The target is a Rieske domain-containing protein from Alphaproteobacteria, possibly just one domain of it. The site is made mostly of loops, with a few strand and helix residues, and the binder is a 116-residue nanobody.

Target sequence: MAIPEREEILVGDAAELVEGKFKIIKQGTLNIGVTRLRDGTIRAVRNRCPHKGAAICKGIIGGTWPPSAPGDLAYDREGEILVCPWHGFEYDLKTGDELYRKVPTRLRFYEVIERERKIYLLVARGAADTQDSDASAA

Starting nanobody: QVQLQESGGGLVQAGGSLRLSCVASGRSISGDNNVWFRQAPGKERKFVAAIADEKIDYAESVKGRFTISRDNAKNTVHLQMNSLKPEDTAVYYCHSLDLKNRRIYWGKGTQVTVSS

A model of the two together, with the target as the first chain:
Amino acid sequence: MAIPEREEILVGDAAELVEGKFKIIKQGTLNIGVTRLRDGTIRAVRNRCPHKGAAICKGIIGGTWPPSAPGDLAYDREGEILVCPWHGFEYDLKTGDELYRKVPTRLRFYEVIERERKIYLLVARGAADTQDSDASAA
Amino acid sequence: QVQLQESGGGLVQAGGSLRLSCVASGRSISGDNNVWFRQAPGKERKFVAAIADEKIDYAESVKGRFTISRDNAKNTVHLQMNSLKPEDTAVYYCHSLDLKNRRIYWGKGTQVTVSS
């Protein structure tokens, strides 16, 4: 019998995932934030800012102020943008791309499965086996 | 109503100094992560400096020349800018991350122009 290259990690009940907040899964090398977007999509994001490694899922899910005329800031895209809690870098939660950069950094996403009202992360086999839970996230 | 108001911008010769201030009203910035961004004409906004409690970081292009600080009693964030260069010319924006209430605030910006 073939051993799957990926395994499922239980996140919890689907009803626990609310807009604007992350549920954090720390297990082995995994440090992942899971949330529900306004359109109902579930996103699982590596809890590490691509720029300098801050725990990005401690940041704010909100909107952005696109480049505009001086003094004329217009707020847009509420609920779509993850803002890093340390340096304020802005990431599109649908695409993973850092906003407003010629060469953007990118969030790492994990695949999620919803089955029988529960949410599972699909991760590489063995990723949850290490015991080091004190990664540089803080 | 929460507002961030920048001041201290202006025209300065290369090699000169300016001190920017960002005064918050309507709430305390204690516990926030505060960031300065800048935006030159026709360019995207770029990170300049950040302060959170005792942690401070700078963009490489300003390290050693700029100093960020925060005065919680006056509800004010400062950016001391020394050894200014023409490439520092931009609108400088104050940015506050209210992590407790999950709110983001921006100031309206202050112009800094560095002539050669």
């Amino acid at each position: 019998m073939a051993i799957p290259e990926r395994e499922e990690i239980l996140v919890g009940d689907a009803a626990e995932l609310v807009e604007g907040k992350f549920k954090i899964i720390k297990q082995g090398t995994l440090n992942i934030g899971v949330t529900r977007l306004r359109d109902g999509t579930i996103r699982a994001v590596r809890n590490r800012c691509p720029h300098k490694g801050a725990a990005i899922c401690k940041g704010i899910i909100g909107g952005t102020w696109p480049p505009s005329a001086p003094g004329d800031l217009a707020y847009d895209r509420e609920g779509e943008i993850l803002v890093c809690p340390w340096h304020g870098f802005e990431y599109d939660l649908k695409t993973g791309d850092e906003l407003y950069r010629k060469v953007p950094t990118r969030l790492r996403f994990y695949e999620v499965i919803e089955r029988e009202r529960k949410i599972y992360l699909l991760v590489a086999r063995g990723a949850a086996d290490t015991q080091d839970s004190d990664a540089s996230a803080a | 109503q929460v507002q961030l108001q920048e001041s201290g911008g202006g025209l300065v010769q290369a090699g000169g100094s300016l001190r920017l201030s960002c005064v918050a009203s309507g709430r305390s910035i204690s516990g926030d992560n505060n960031v300065w961004f800048r935006q030159a004409p026709g360019k995207e906004r770029k990170f300049v400096a950040a302060i959170a409690d005792e942690k401070i970081d700078y963009a490489e292009s300003v390290k050693g020349r700029f100093t960020i600080s925060r005065d919680n009693a006056k509800n004010t964030v400062h950016l001391q800018m020394n050894s200014l260069k023409p490439e520092d010319t931009a609108v400088y924006y104050c940015h506050s991350l209210d992590l407790k209430n999950r709110r983001i605030y921006w100031g309206k910006g202050t112009q800094v122009t560095v002539s050669s």

All structures here are predicted, and every binding outcome is computed from them rather than measured. Residues are numbered sequentially along each chain, not by an antibody scheme. Mutations are always in the binder, and each trial starts from the parent, the best design so far.

## Trial 1: A52M and L97F

Q: Consider A52M in CDR2 and L97F in CDR3. Do they raise, lower or preserve predicted binding?

A: They lower it sharply. M52 still rests against target W86, and F97 keeps leucine's contacts with target I60, V83 and P85 while adding G59. However, binder K55 loses target W86, and binder L99 loses target P85. The extra bulk may displace these neighbours.

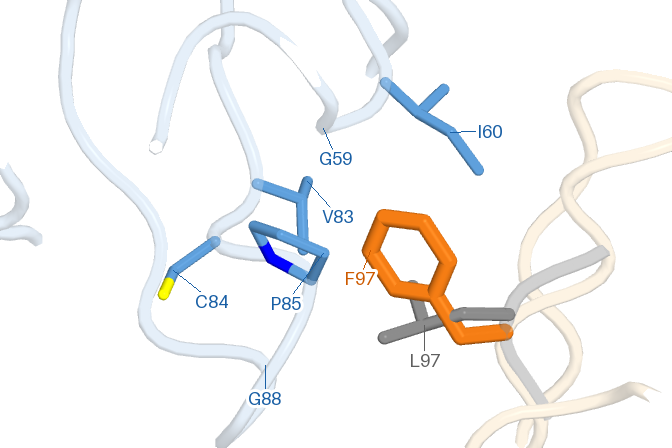
L97F near target I60, V83 and P85, with the old side chain gray, the new one orange and target residues blue. The close-ups each come from a single predicted structure, whose polar contacts are dashed; the text goes by what most predictions agree on, which may be fewer bonds.

## Trial 2: I104L

Q: In your view, does I104L in CDR3 make the modelled binder stick better?

A: Yes, predicted binding improves, and this becomes the parent. Isoleucine touches target I60, W65 and V83, while leucine here touches only I60 and V83. Contacts alone do not explain the gain. Leucine branches farther from the backbone, which may suit this hydrophobic patch.

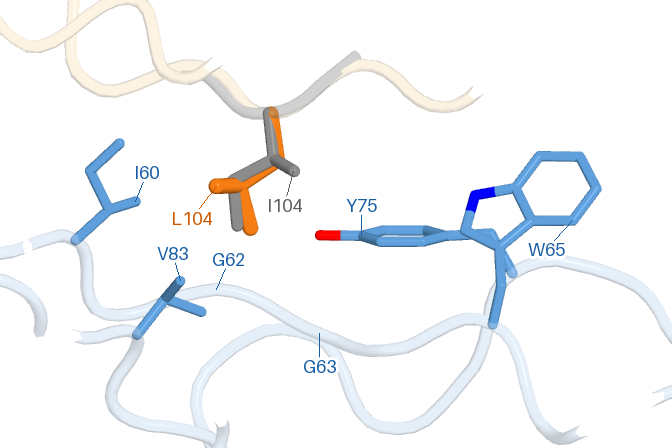
I104L near target I60, W65 and V83.

## Trial 3: Y58Q

Q: What's the predicted binding outcome of Y58Q in CDR2?

A: No meaningful shift, so the parent stays. Tyrosine only grazes target K52, and glutamine makes no lasting contact, suggesting that the ring contributes little.

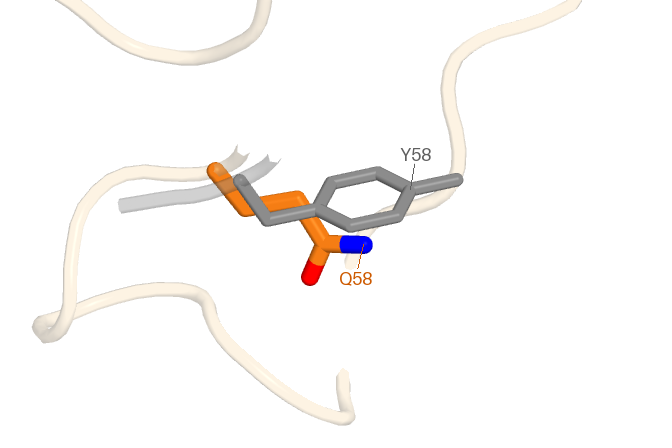
Y58Q, with no target residue close enough to draw.

## Trial 4: L99Y and R102S

Q: Consider L99Y and R102S, both in CDR3. Does predicted binding rise, fall or hold?

A: It falls steeply, and both are dropped. In the parent, L99 lies against target I60 and P85, while binder R102 touches I60 and hydrogen-bonds to the target's G59 backbone. The variant cannot be placed reliably, so its contacts are unknown. Tyrosine may be too bulky, or serine too short.

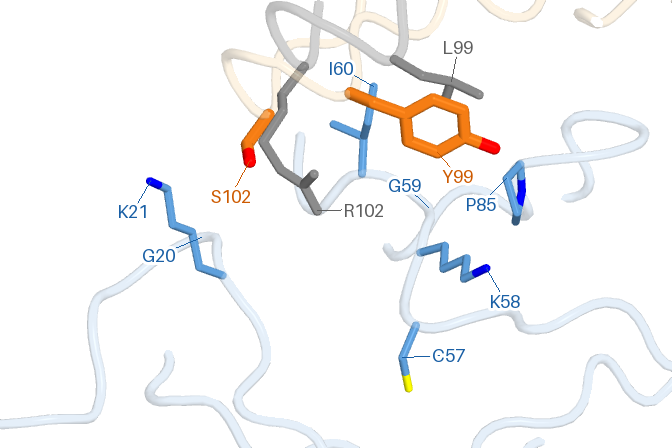
L99Y and R102S near target G59, I60 and P85.

## Trial 5: N34I and R103K

Q: Would you expect N34I in CDR1 and R103K in CDR3 to make the binder stick better?

A: Yes, predicted binding improves, and both carry forward. Neither residue at binder position 34 has a steady target contact, and lysine at 103, like arginine, only brushes target I60. The contacts leave this gain unexplained.

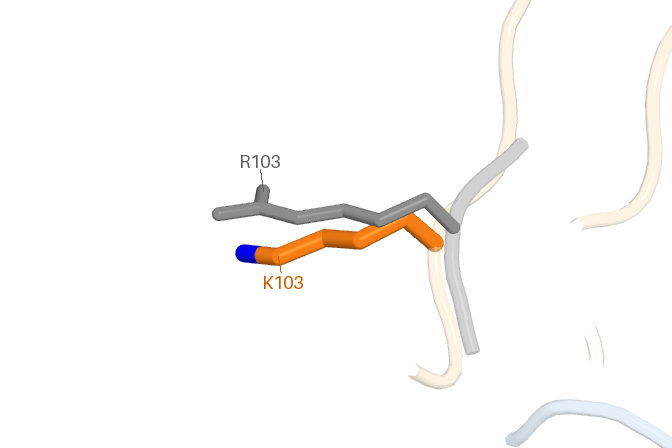
R103K, with no target residue close enough to draw.

## Trial 6: N33V and K103M

Q: What's the computed outcome of N33V in CDR1 with K103M in CDR3?

A: A large reduction, so the parent stays. The binder adopts a different pose. Its N33 hydrogen bond to the target's P85 backbone is gone, and V33 meets target L73 instead. Position 103 moves from the edge of target I60 onto H87 and F89. Valine's side chain cannot hydrogen-bond, so an anchor may be lost, though either mutation could drive the move.

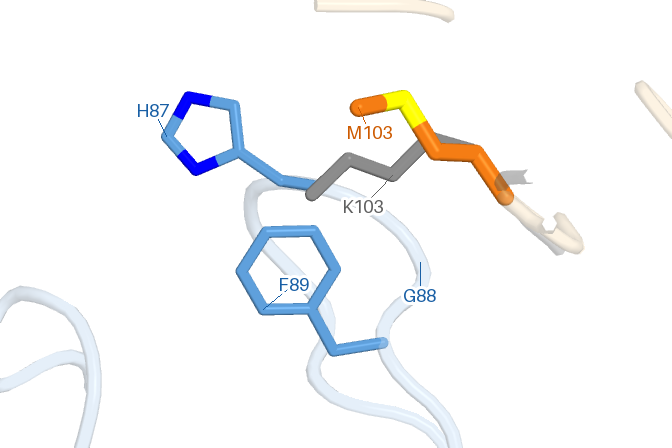
K103M near target H87, G88 and F89, with the parent overlaid on the variant's pose.

## Trial 7: A50Y and Y105M

Q: Consider A50Y in CDR2 and Y105M in CDR3. Do they raise, lower or preserve modelled binding?

A: They lower it greatly and are discarded. A50 touches target W86, and tyrosine also reaches H87. Position 105 skims target W65 either way. Binder Q39 gains target P67, and binder R45 gains target Y100 and a salt bridge to E90, but binder K55 loses W86. Despite the added contacts, a large ring at 50 may crowd this target loop.

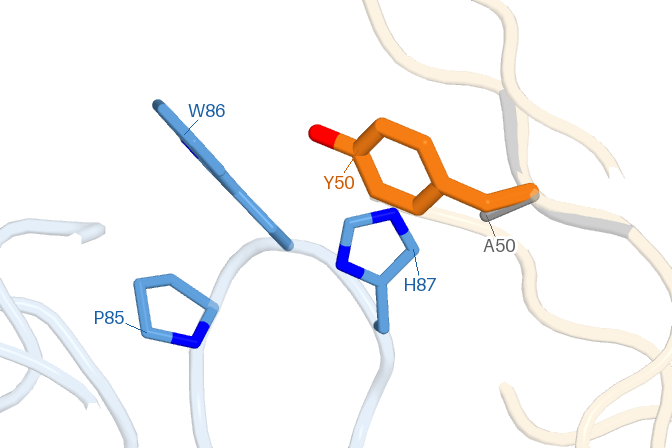
A50Y near target P85, W86 and H87.

## Trial 8: D57G and D98R

Q: What is your view of D57G in CDR2 with D98R in CDR3: is the binder predicted to stick better?

A: No, predicted binding is far worse, and the parent stays. D57 forms a salt bridge with target K52 and a hydrogen bond to target H87, using a carboxylate that glycine lacks. D98 hardly meets target I60. The variant has no reliable placement. Losing D57 is a plausible cause, but the charge reversal at 98 may also matter.

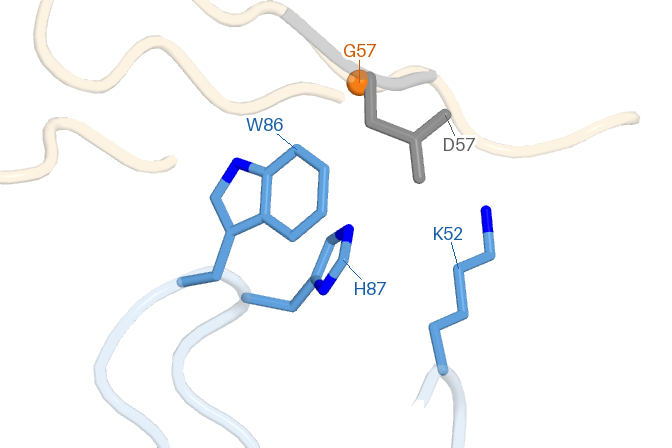
D57G near target K52, W86 and H87, with the variant overlaid on the parent's pose.

## Trial 9: K55I and L104V

Q: What's the predicted binding outcome of K55I in CDR2 with L104V in CDR3?

A: A large reduction, so neither is kept. Position 55 stays against target W86. In this parent L104 spans target I60, W65 and V83, whereas valine reaches only I60 and probably underfills the patch. A new salt bridge from binder R45 to target E90 does not compensate.

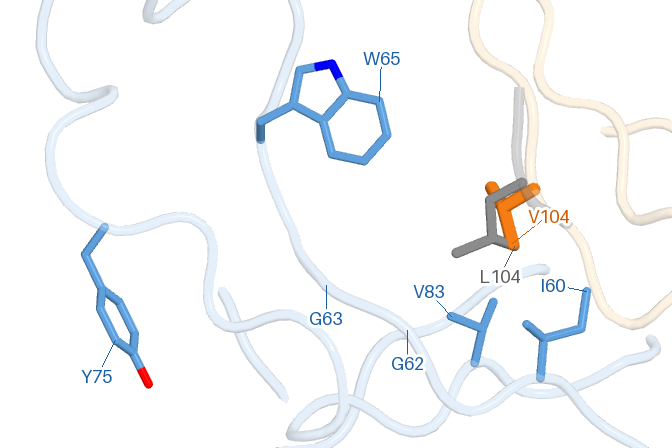
L104V near target I60, W65 and V83.

## Trial 10: A52W and R102Q

Q: Consider A52W in CDR2 and R102Q in CDR3. Do they raise, lower or preserve computed binding?

A: They raise it, giving a new parent. Tryptophan offers target W86 a broader surface than alanine does, although binder K55 loses its contact there. R102 only skirts target G20, K21, G59 and I60 in the outgoing parent, while glutamine hydrogen-bonds to the G59 backbone and leans on I60. Binder R45 also gains the salt bridge to target E90. Either mutation, or both, could be responsible.

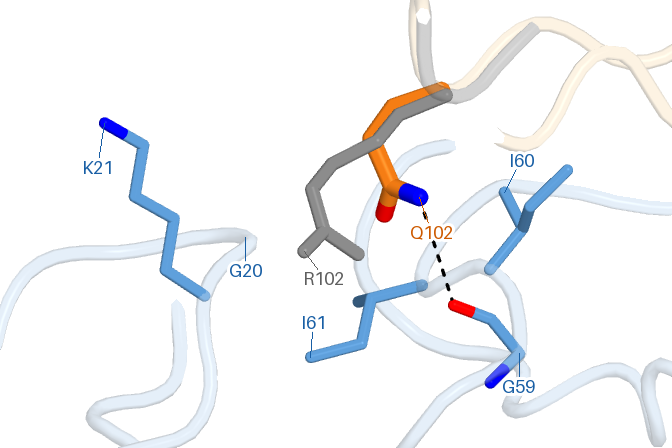
R102Q near target G20, K21, G59 and I60.

## Trial 11: W52M and L104I

Q: Do you think W52M in CDR2 and L104I in CDR3 tighten modelled binding?

A: No, they make it much worse, and the parent stays. Methionine still meets target W86, but without an aromatic face. Isoleucine keeps target I60, W65 and V83 but loses G62, which leucine now reaches. This agrees with trial 2, although W52M may share the blame.

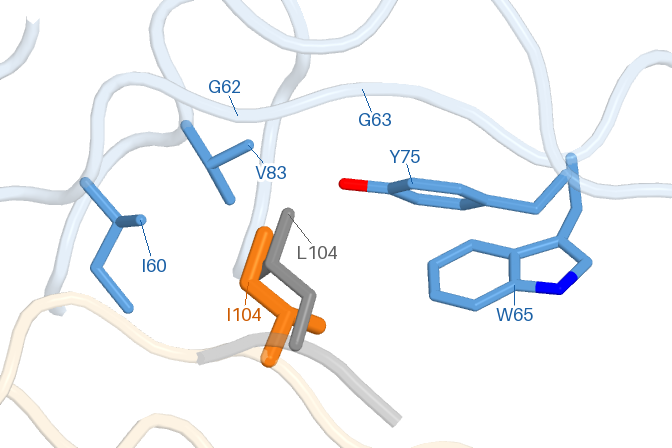
L104I near target I60, G62, W65 and V83.

## Trial 12: L97M and K103R

Q: What's the expected binding outcome of L97M and K103R, both in CDR3?

A: A reduction, so both are dropped. Methionine keeps target I60 and P85 but trades V83 for G88, perhaps fitting less snugly than leucine. Position 103 remains at the fringe of target I60, yet K103R undoes part of trial 5 and cannot be dismissed.

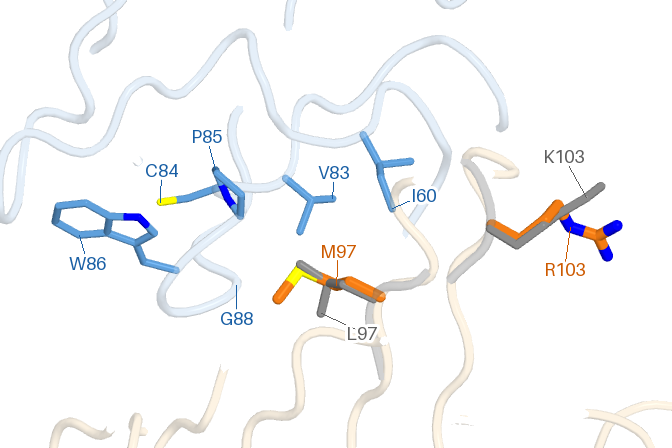
L97M and K103R, shown with target I60, V83, P85 and G88.

## Trial 13: L99I

Q: Consider L99I in CDR3. Does it raise, lower or preserve predicted binding?

A: It roughly preserves it, and the parent keeps leucine. Both side chains cover target G59, I60 and P85, so this spot seems to accept either branching pattern.

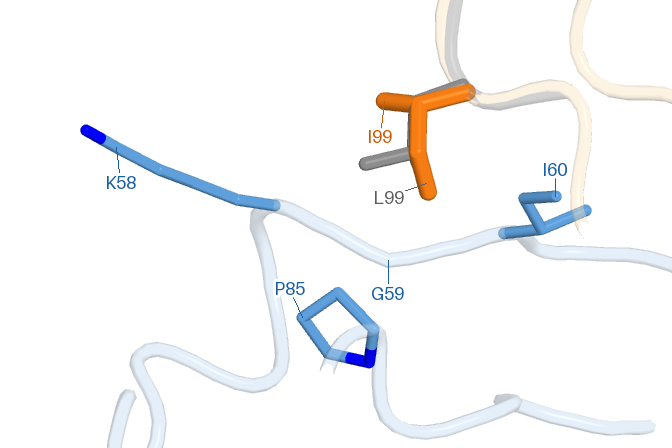
L99I near target G59, I60 and P85.

## Trial 14: L97E and Y105R

Q: Would you expect the binder to stick better with L97E and Y105R, both in CDR3?

A: No, predicted binding is far worse, and neither is kept. L97 sits on target I60, V83 and P85, while Y105 only grazes target W65. No dependable arrangement emerges for the variant. Burying a charged glutamate against that nonpolar surface is probably costly, though Y105R is not tested alone.

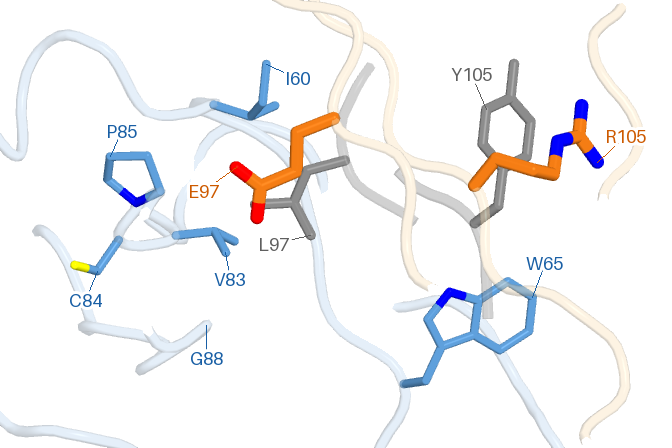
L97E and Y105R, shown with target I60, W65, V83 and P85.

## Trial 15: W52M and L104H

Q: What's the computed binding outcome of W52M in CDR2 with L104H in CDR3?

A: A reduction, so the parent stays. M52 retains target W86. Histidine keeps target I60, W65 and V83, loses G62 and hydrogen-bonds to the G63 backbone. Binder F37 shifts from target G88 to F89, and binder H95 and L97 pick up G88. Binder R45 loses its bonds to the target's W65 backbone and E90. The drop is milder than in trial 11, which shares W52M, suggesting that histidine suits position 104 better than isoleucine.

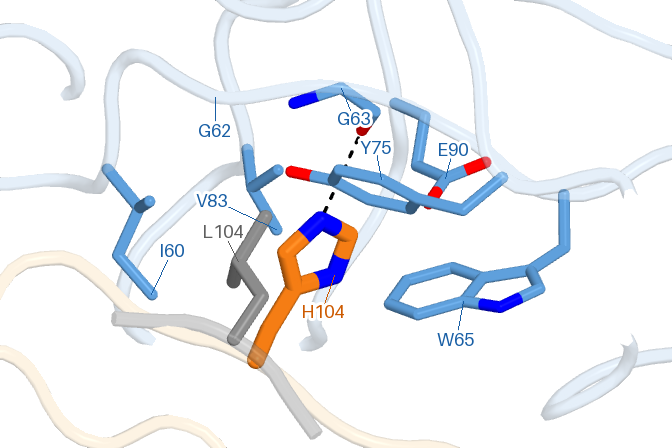
L104H near target I60, G63, W65 and V83.

## What the target wants

The best design comes from trial 10. It carries N34I, A52W, R102Q, R103K and I104L, has a confidently modelled interface, and is predicted to bind far better than the start.

Final nanobody: QVQLQESGGGLVQAGGSLRLSCVASGRSISGDNIVWFRQAPGKERKFVAAIWDEKIDYAESVKGRFTISRDNAKNTVHLQMNSLKPEDTAVYYCHSLDLKNQKLYWGKGTQVTVSS

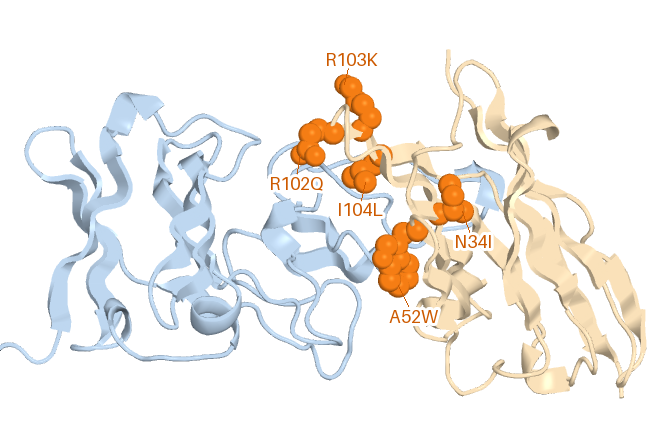
The final complex, with the target pale blue, the binder pale orange and side chains that differ from the start as orange spheres.

The predictions favor aliphatic CDR3 side chains over target I60, V83 and P85: leucine at binder positions 97 and 104, and leucine or isoleucine at 99. Only the gain from leucine at 104 is isolated by a single mutation. Binder W52 against target W86 and binder Q102 at the target's G59 backbone are favored as a pair. So are binder I34 and K103, for unclear reasons.

Around this core, the best design keeps polar links from binder D57 to target K52 and H87, and from binder N33 to the target's P85 backbone. The framework contributes too: its F37, F47 and W106 cover target G88, H87, F89 and W65, while its E44 and R45 pair with target R101 and E90, respectively.

Judging mostly from paired mutations, the predictions disfavor charge at binder position 97, large rings at 50, 97 or 99, methionine at 52, valine or isoleucine at 104, and removal of the polar side chains at 33 and 57.